# A helical minibinder on bacterial single-stranded DNA-binding protein

The surface covered by the binder is a stretch of beta strands and adjoining loops on a bacterial single-stranded DNA-binding protein, where aromatic and aliphatic side chains mingle with charged ones. The binder, 80 residues long, meets it mainly through its second and third helices. All structures and outcomes here are computed, and none has been measured experimentally.

Target sequence: MHTSTVKILGAKAVDFKPDDGSGRHYDHVQLFCQIPMDLSQGNSIGNGCETFNWQDSANIKSLRQFKQSDFPIEAQITFDMVTSGKGVKYVVVDVKLPQPSRTT

Starting binder: SNMMSRAEVEALLRELAREARRRFRRLRRQGLPPLQAQARAHIEVNDILQAQAGRLTGADYQYLDEELQHRILPEVVRNN

Predicted structure:
Amino acid sequence: MHTSTVKILGAKAVDFKPDDGSGRHYDHVQLFCQIPMDLSQGNSIGNGCETFNWQDSANIKSLRQFKQSDFPIEAQITFDMVTSGKGVKYVVVDVKLPQPSRTT
Amino acid sequence: SNMMSRAEVEALLRELAREARRRFRRLRRQGLPPLQAQARAHIEVNDILQAQAGRLTGADYQYLDEELQHRILPEVVRNN
Repeated sequence: MHTSTVKILGAKAVDFKPDDGSGRHYDHVQLFCQIPMDLSQGNSIGNGCETFNWQDSANIKSLRQFKQSDFPIEAQITFDMVTSGKGVKYVVVDVKLPQPSRTT
Repeated sequence: SNMMSRAEVEALLRELAREARRRFRRLRRQGLPPLQAQARAHIEVNDILQAQAGRLTGADYQYLDEELQHRILPEVVRNN
């Protein structure tokens, strides 16, 4: 697992079962994140937008406390690598938001 | 059944691309920085995709979702 500080540009809940007999259930939050371009390859500069899935869709509730004007939101995001026979994908397993709770 | 044919899926992809450009341009005219306009346009266009989700197989839904994220939105930002 790997934790990074990431700007969240937006989020969208997905809760959907295709009517194709597969039994598949998409149940997650799509996080739209501002990510620094990969500087290690040297052919990109600046920032990009990437989407990551954060299971499950109920997690959108933690973001509903923010107004439209609060975005982008800086958060600590913990990623997990999921290996397949073809490669590596990142999924979000935790998001620590800058909570307006009284922590002082 | 009500599942989209391949031709209908490709027509939806073209609609998503057209809508992504229109919304990105509108958001840019409203003053949003490029990455924020990209994210907002993507969210709005994803609503169009989701409205059709009941007529998509899981494979076609994933195809459209990946095309939107990895080709359509980046091209719209680059070209506008």

Each mutant carries one substitution in the binder and is compared with the reference, the best design so far, which at first is the starting binder.

## Helix 2 along the target's strands

The first substitution is A to S at position 39, where the alanine rests against target L9. One would expect this mutant to bind more weakly than the reference. It has no reliably modelled position on the target. Serine is barely larger, so the likely cost is placing a hydroxyl against a hydrophobic side chain.

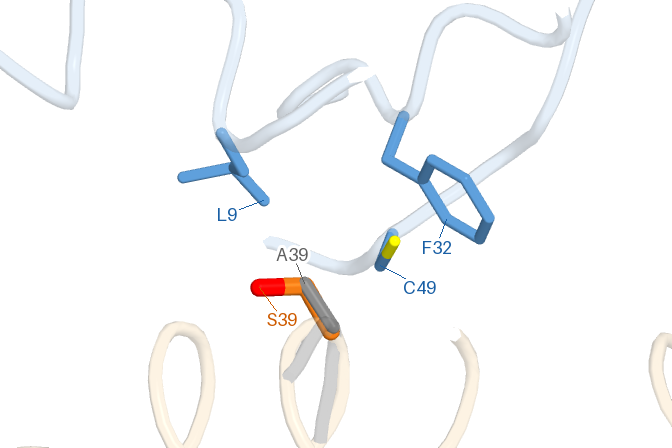
A to S at position 39 near target L9, F32 and C49, with the old side chain gray, the new one orange and target residues blue. Here and below, any dashes link polar atoms that lie close in one sampled model; the text goes by what most predictions agree on, which may be fewer bonds.

N to R at position 46 replaces an asparagine lying against target K12. This mutant is predicted to underperform the reference in binding. Its placement is uncertain, but a long, positive side chain would plausibly be repelled by the lysine.

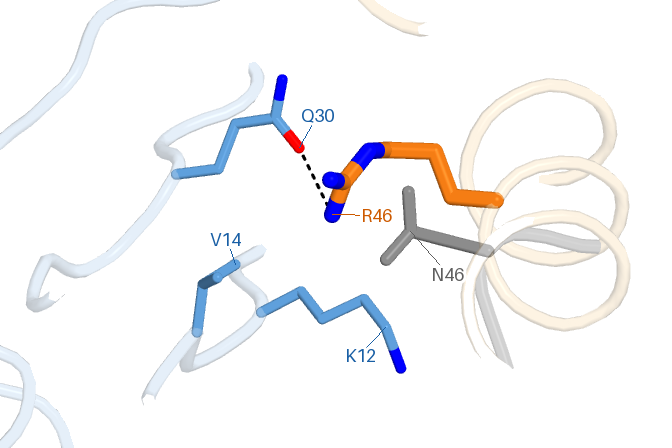
N to R at position 46, with target K12, V14 and Q30.

Q to R at position 36 changes a glutamine that only grazes target L9, F71 and P72. Predicted affinity is lower than the reference's. No dependable complex emerges, and such light contacts explain little, though these nonpolar neighbours may accommodate a charge poorly.

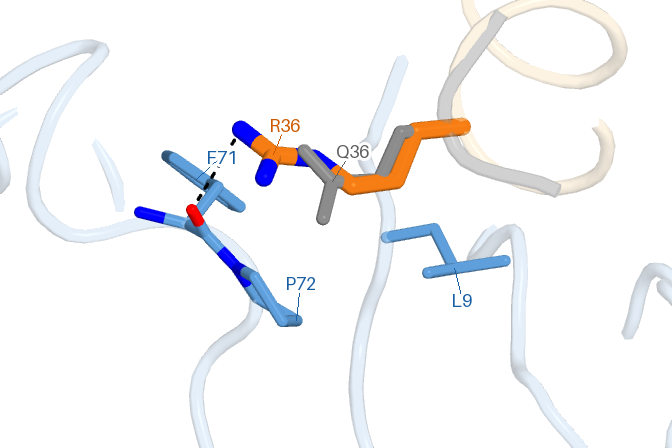
Q to R at position 36, with target L9, F71 and P72.

I to V at position 43 shortens a side chain that sits on target G10 and F32. The mutant is expected to bind less tightly, and its docking is unresolved. Glycine has no side chain, so the binder probably needs isoleucine's extra carbon to fill the space above it.

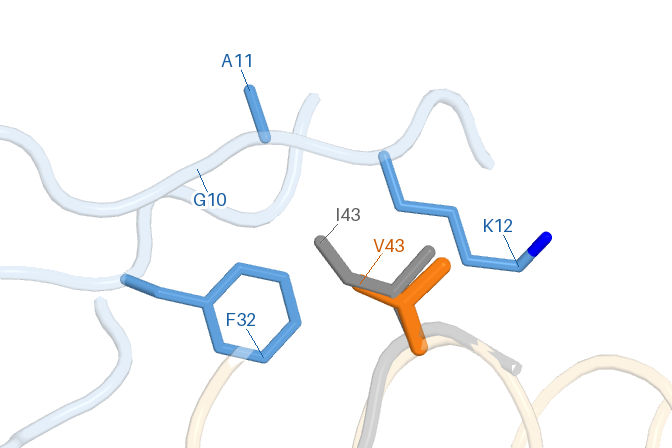
I to V at position 43, with target G10, K12 and F32.

L to W at position 35 enlarges a residue nestled against target Q34, N47 and G48. The prediction has this mutant falling short of the reference. It settles into no clear arrangement, perhaps because the rigid indole is too broad for the site.

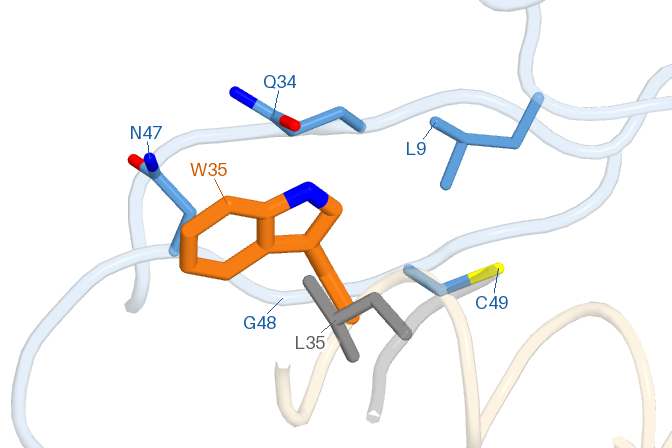
L to W at position 35, with target Q34, N47 and G48.

A to F at position 39 puts a ring in place of the methyl group touching target L9. Computed affinity is far lower, and the complex cannot be modelled with confidence. Phenylalanine is hydrophobic, so the likely problem is size: where an alanine already reaches the target, a ring may prop the surfaces apart.

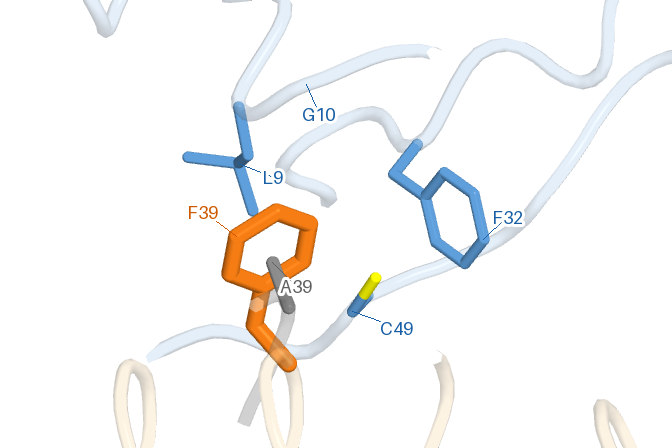
A to F at position 39, with target L9, G10 and F32.

## Helix 3 and the near end of helix 2

Q to W at position 62, in helix 3, removes a glutamine that hydrogen bonds to target R24. One would expect weaker binding than with the reference. The model offers no trustworthy contacts, but a bulky ring may fit badly where a flexible polar chain sat.

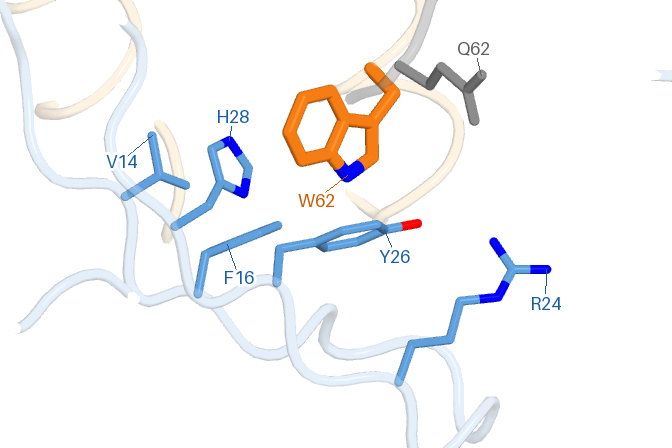
Q to W at position 62, with target F16, R24 and Y26.

L to I at position 35 reshapes the helix 2 side chain that meets target Q34, N47 and G48. This mutant roughly matches the reference in predicted binding and is not carried forward. Isoleucine keeps target Q34 and G48 and trades N47 for C49. Taken with the tryptophan result, this suggests that size matters more here than branching.

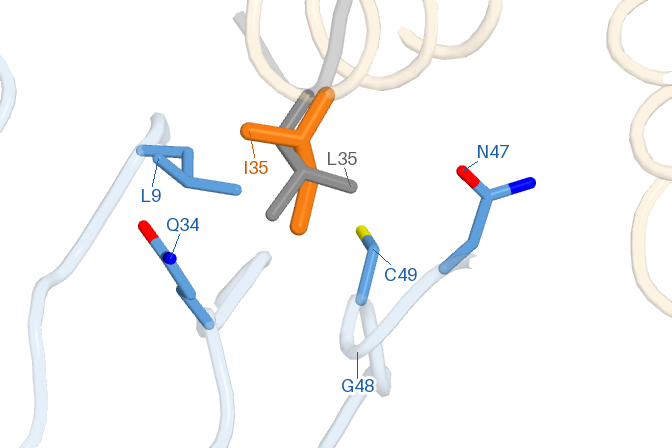
L to I at position 35, with target Q34, N47, G48 and C49.

Q to M at position 38 swaps out a glutamine that just brushes target C49. Predicted affinity drops far below the reference's. No convincing bound structure results, and the faint original contact does not explain so large a loss.

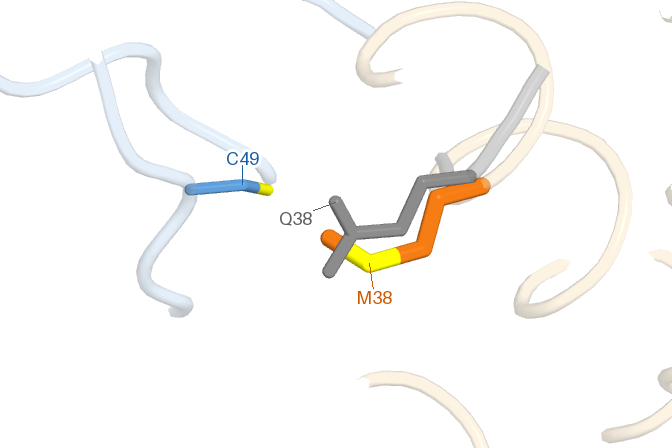
Q to M at position 38, with target C49.

G to V at position 58 adds a side chain to a helix 3 residue whose backbone hydrogen bonds to target D20 and Y26. The mutant should bind more weakly, according to the prediction, and its orientation is left in doubt. Glycine probably allows a close backbone approach that a branched side chain obstructs.

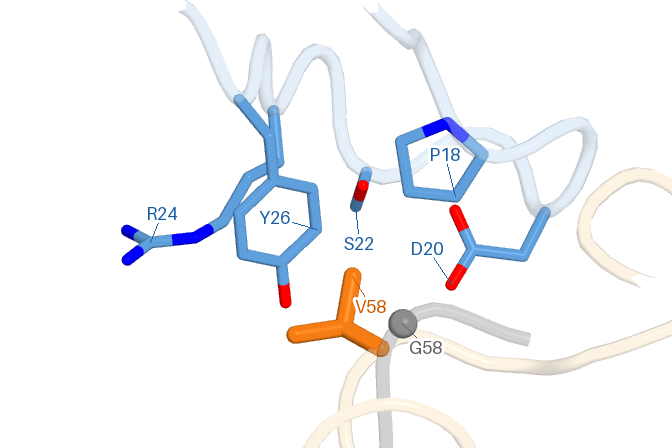
G to V at position 58, with target D20, R24 and Y26.

A to E at position 39 brings a carboxylate to the spot beside target L9. This mutant is predicted to underperform the reference by a wide margin, with no credible docking. Glutamate adds both bulk and a charge that is costly to bury. All three replacements point to a tight, nonpolar site.

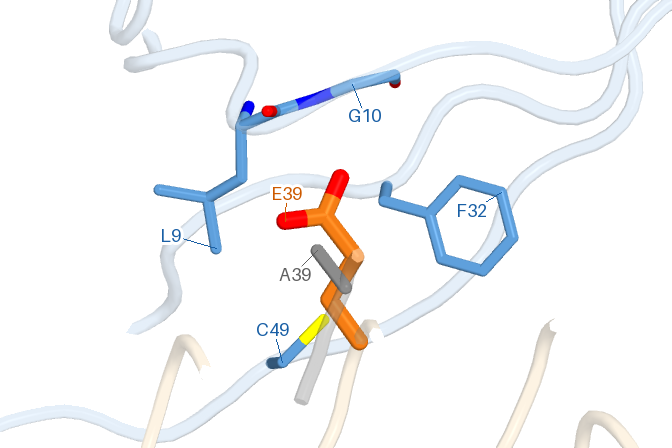
A to E at position 39, with target L9, G10 and F32.

## Around target F16, K12 and Q68

A to L at position 53 lengthens a helix 2 residue that touches target F16. Predicted affinity is far higher, and this mutant becomes the reference. Leucine has the same partner and probably covers more of its ring. Unlike binder A39, this alanine seems to have had room to grow, so a small residue alone says little about the space available.

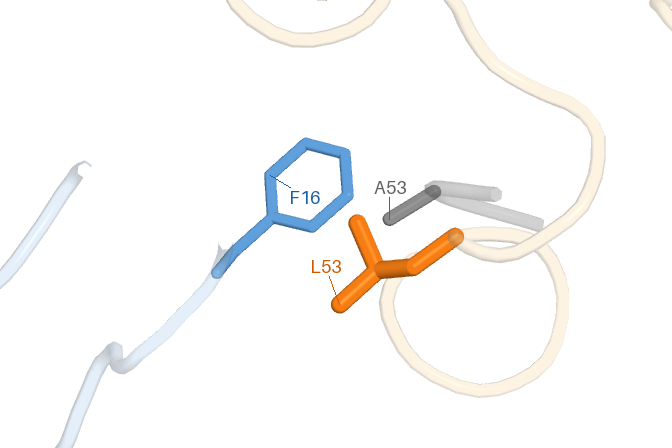
A to L at position 53, with target F16.

D to W at position 47 removes the aspartate that forms a salt bridge with target K12. One would expect much weaker binding than with the new reference. Tryptophan hardly reaches the lysine, and binder Q50 now leans on it. That contact apparently cannot replace the charge pair.

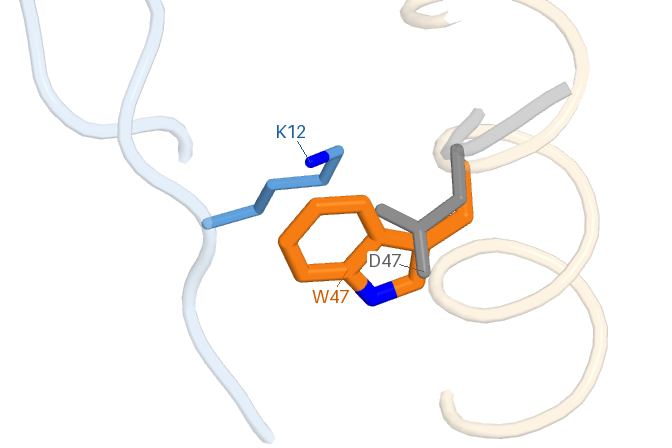
D to W at position 47, with target K12.

R to L at position 40 replaces an arginine in marginal contact with target Q68. The mutant is predicted to perform about as well as the reference, so arginine stays. Leucine is just as distant a neighbour, which suggests that this position contributes little.

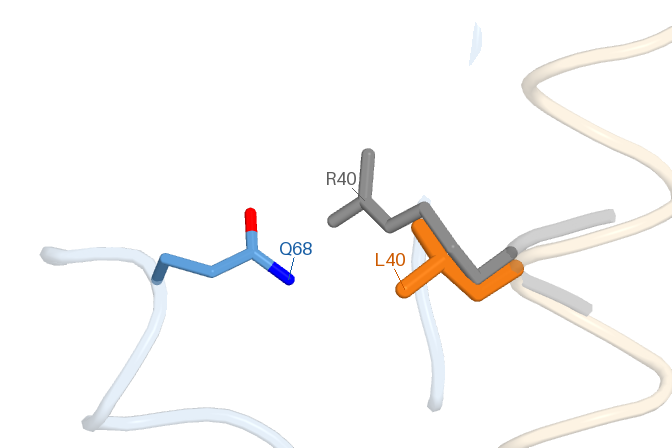
R to L at position 40, with target Q68.

D to F at position 47 exchanges the salt bridge partner of target K12 for a six-membered ring. Computed affinity is far below the reference's. Phenylalanine does lie against the lysine, and binder Q50 gains both packing and a hydrogen bond with it. Since both aromatics fare badly despite added contacts, the negative charge is probably what counts.

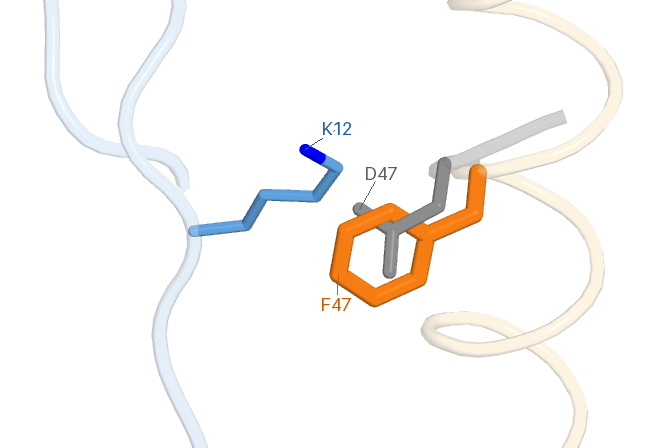
D to F at position 47, with target K12.

## Around target R24, F32 and Q68

Q to E at position 62 turns the amide that hydrogen bonds to target R24 into a carboxylate. The mutant is expected to bind more tightly and becomes the reference, keeping binder L53. Glutamate forms a salt bridge with target R24, and also hydrogen bonds to and rests against target Y26. Either partner could contribute to the gain.

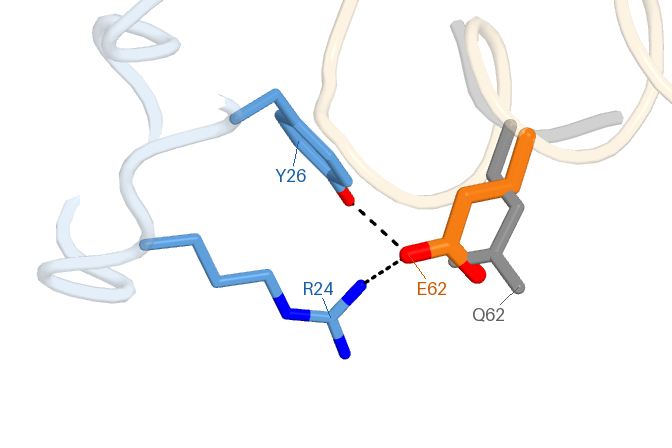
Q to E at position 62, with target R24 and Y26.

N to L at position 46 replaces an asparagine that, in the current reference, touches target K12 and hydrogen bonds to target Q30. This mutant outperforms the reference in predicted binding and takes its place. Leucine gives up the hydrogen bond but contacts both target K12 and F32. A nonpolar side chain probably suits the ring and the lysine's hydrocarbon stem, without the repulsion arginine would bring.

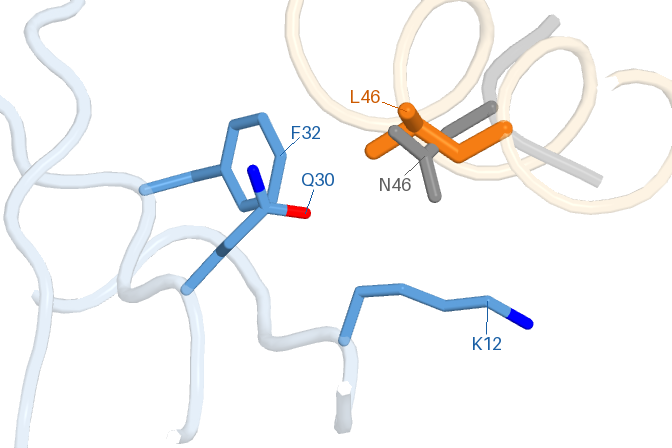
N to L at position 46, with target K12, Q30 and F32.

E to R at position 62 reverses the charge of the residue paired with target R24 and bonded to target Y26. Predicted affinity is similar to the reference's, and glutamate is retained. Arginine loses those interactions and puts a like charge near target R24, so the contacts do not explain the tie. It cautions against crediting the salt bridge alone for glutamate's earlier gain.

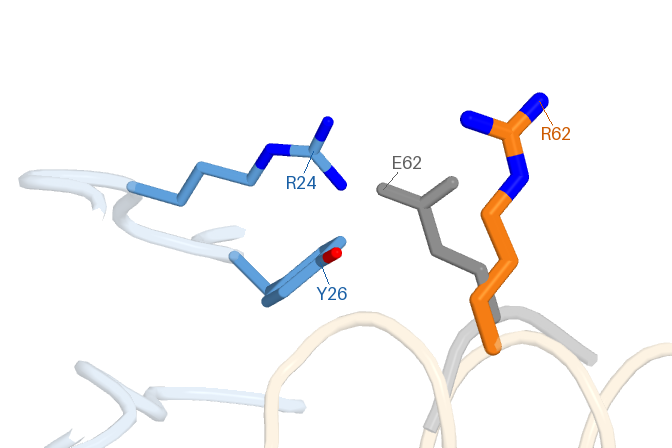
E to R at position 62, with target R24 and Y26.

R to I at position 40 removes an arginine that now hydrogen bonds to target Q68. One would expect this mutant to bind about as tightly as the reference, which stays unchanged. Isoleucine makes no lasting contact with the target, so the hydrogen bond appears dispensable, in keeping with the leucine result.

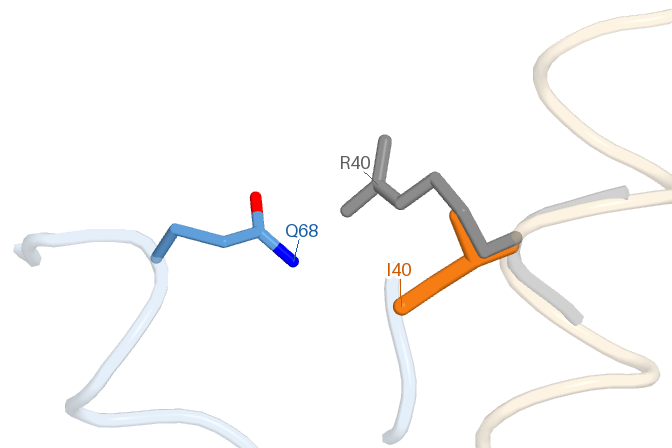
R to I at position 40, with target Q68.

## The whole interface

The best design carries three substitutions: A to L at position 53, Q to E at position 62 and N to L at position 46. Its interface is modelled with confidence, and it is predicted to bind far better than the starting binder.

Final binder: SNMMSRAEVEALLRELAREARRRFRRLRRQGLPPLQAQARAHIEVLDILQAQLGRLTGADYEYLDEELQHRILPEVVRNN

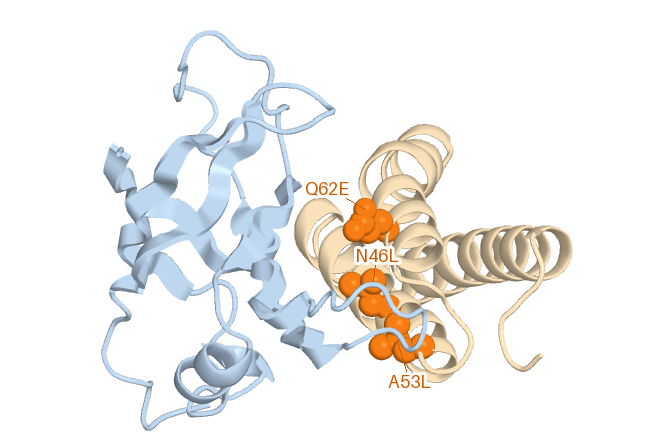
The final complex, with the target pale blue, the binder pale orange and the side chains that differ from the start as orange spheres.

The predictions favor nonpolar side chains sized to each site along helix 2. That means leucine at 53 on target F16, leucine at 46 against target K12 and F32, isoleucine at 43 over target G10 and F32, alanine at 39 beside target L9, and leucine or isoleucine at 35. They also favor aspartate at 47 to pair with target K12, and glycine at 58 so the backbone can reach target D20 and Y26. Position 62 does best with glutamate or arginine, suggesting a flexible, charged side chain of either sign, while position 40 is permissive.

The same predictions argue against aromatic rings at binder positions 35, 39, 47 and 62, polar groups at 39, valine at 43 or 58, and arginine at 36 or 46. They favor keeping the glutamines at 36 and 38, whose replacement is costly even though their starting contacts are light.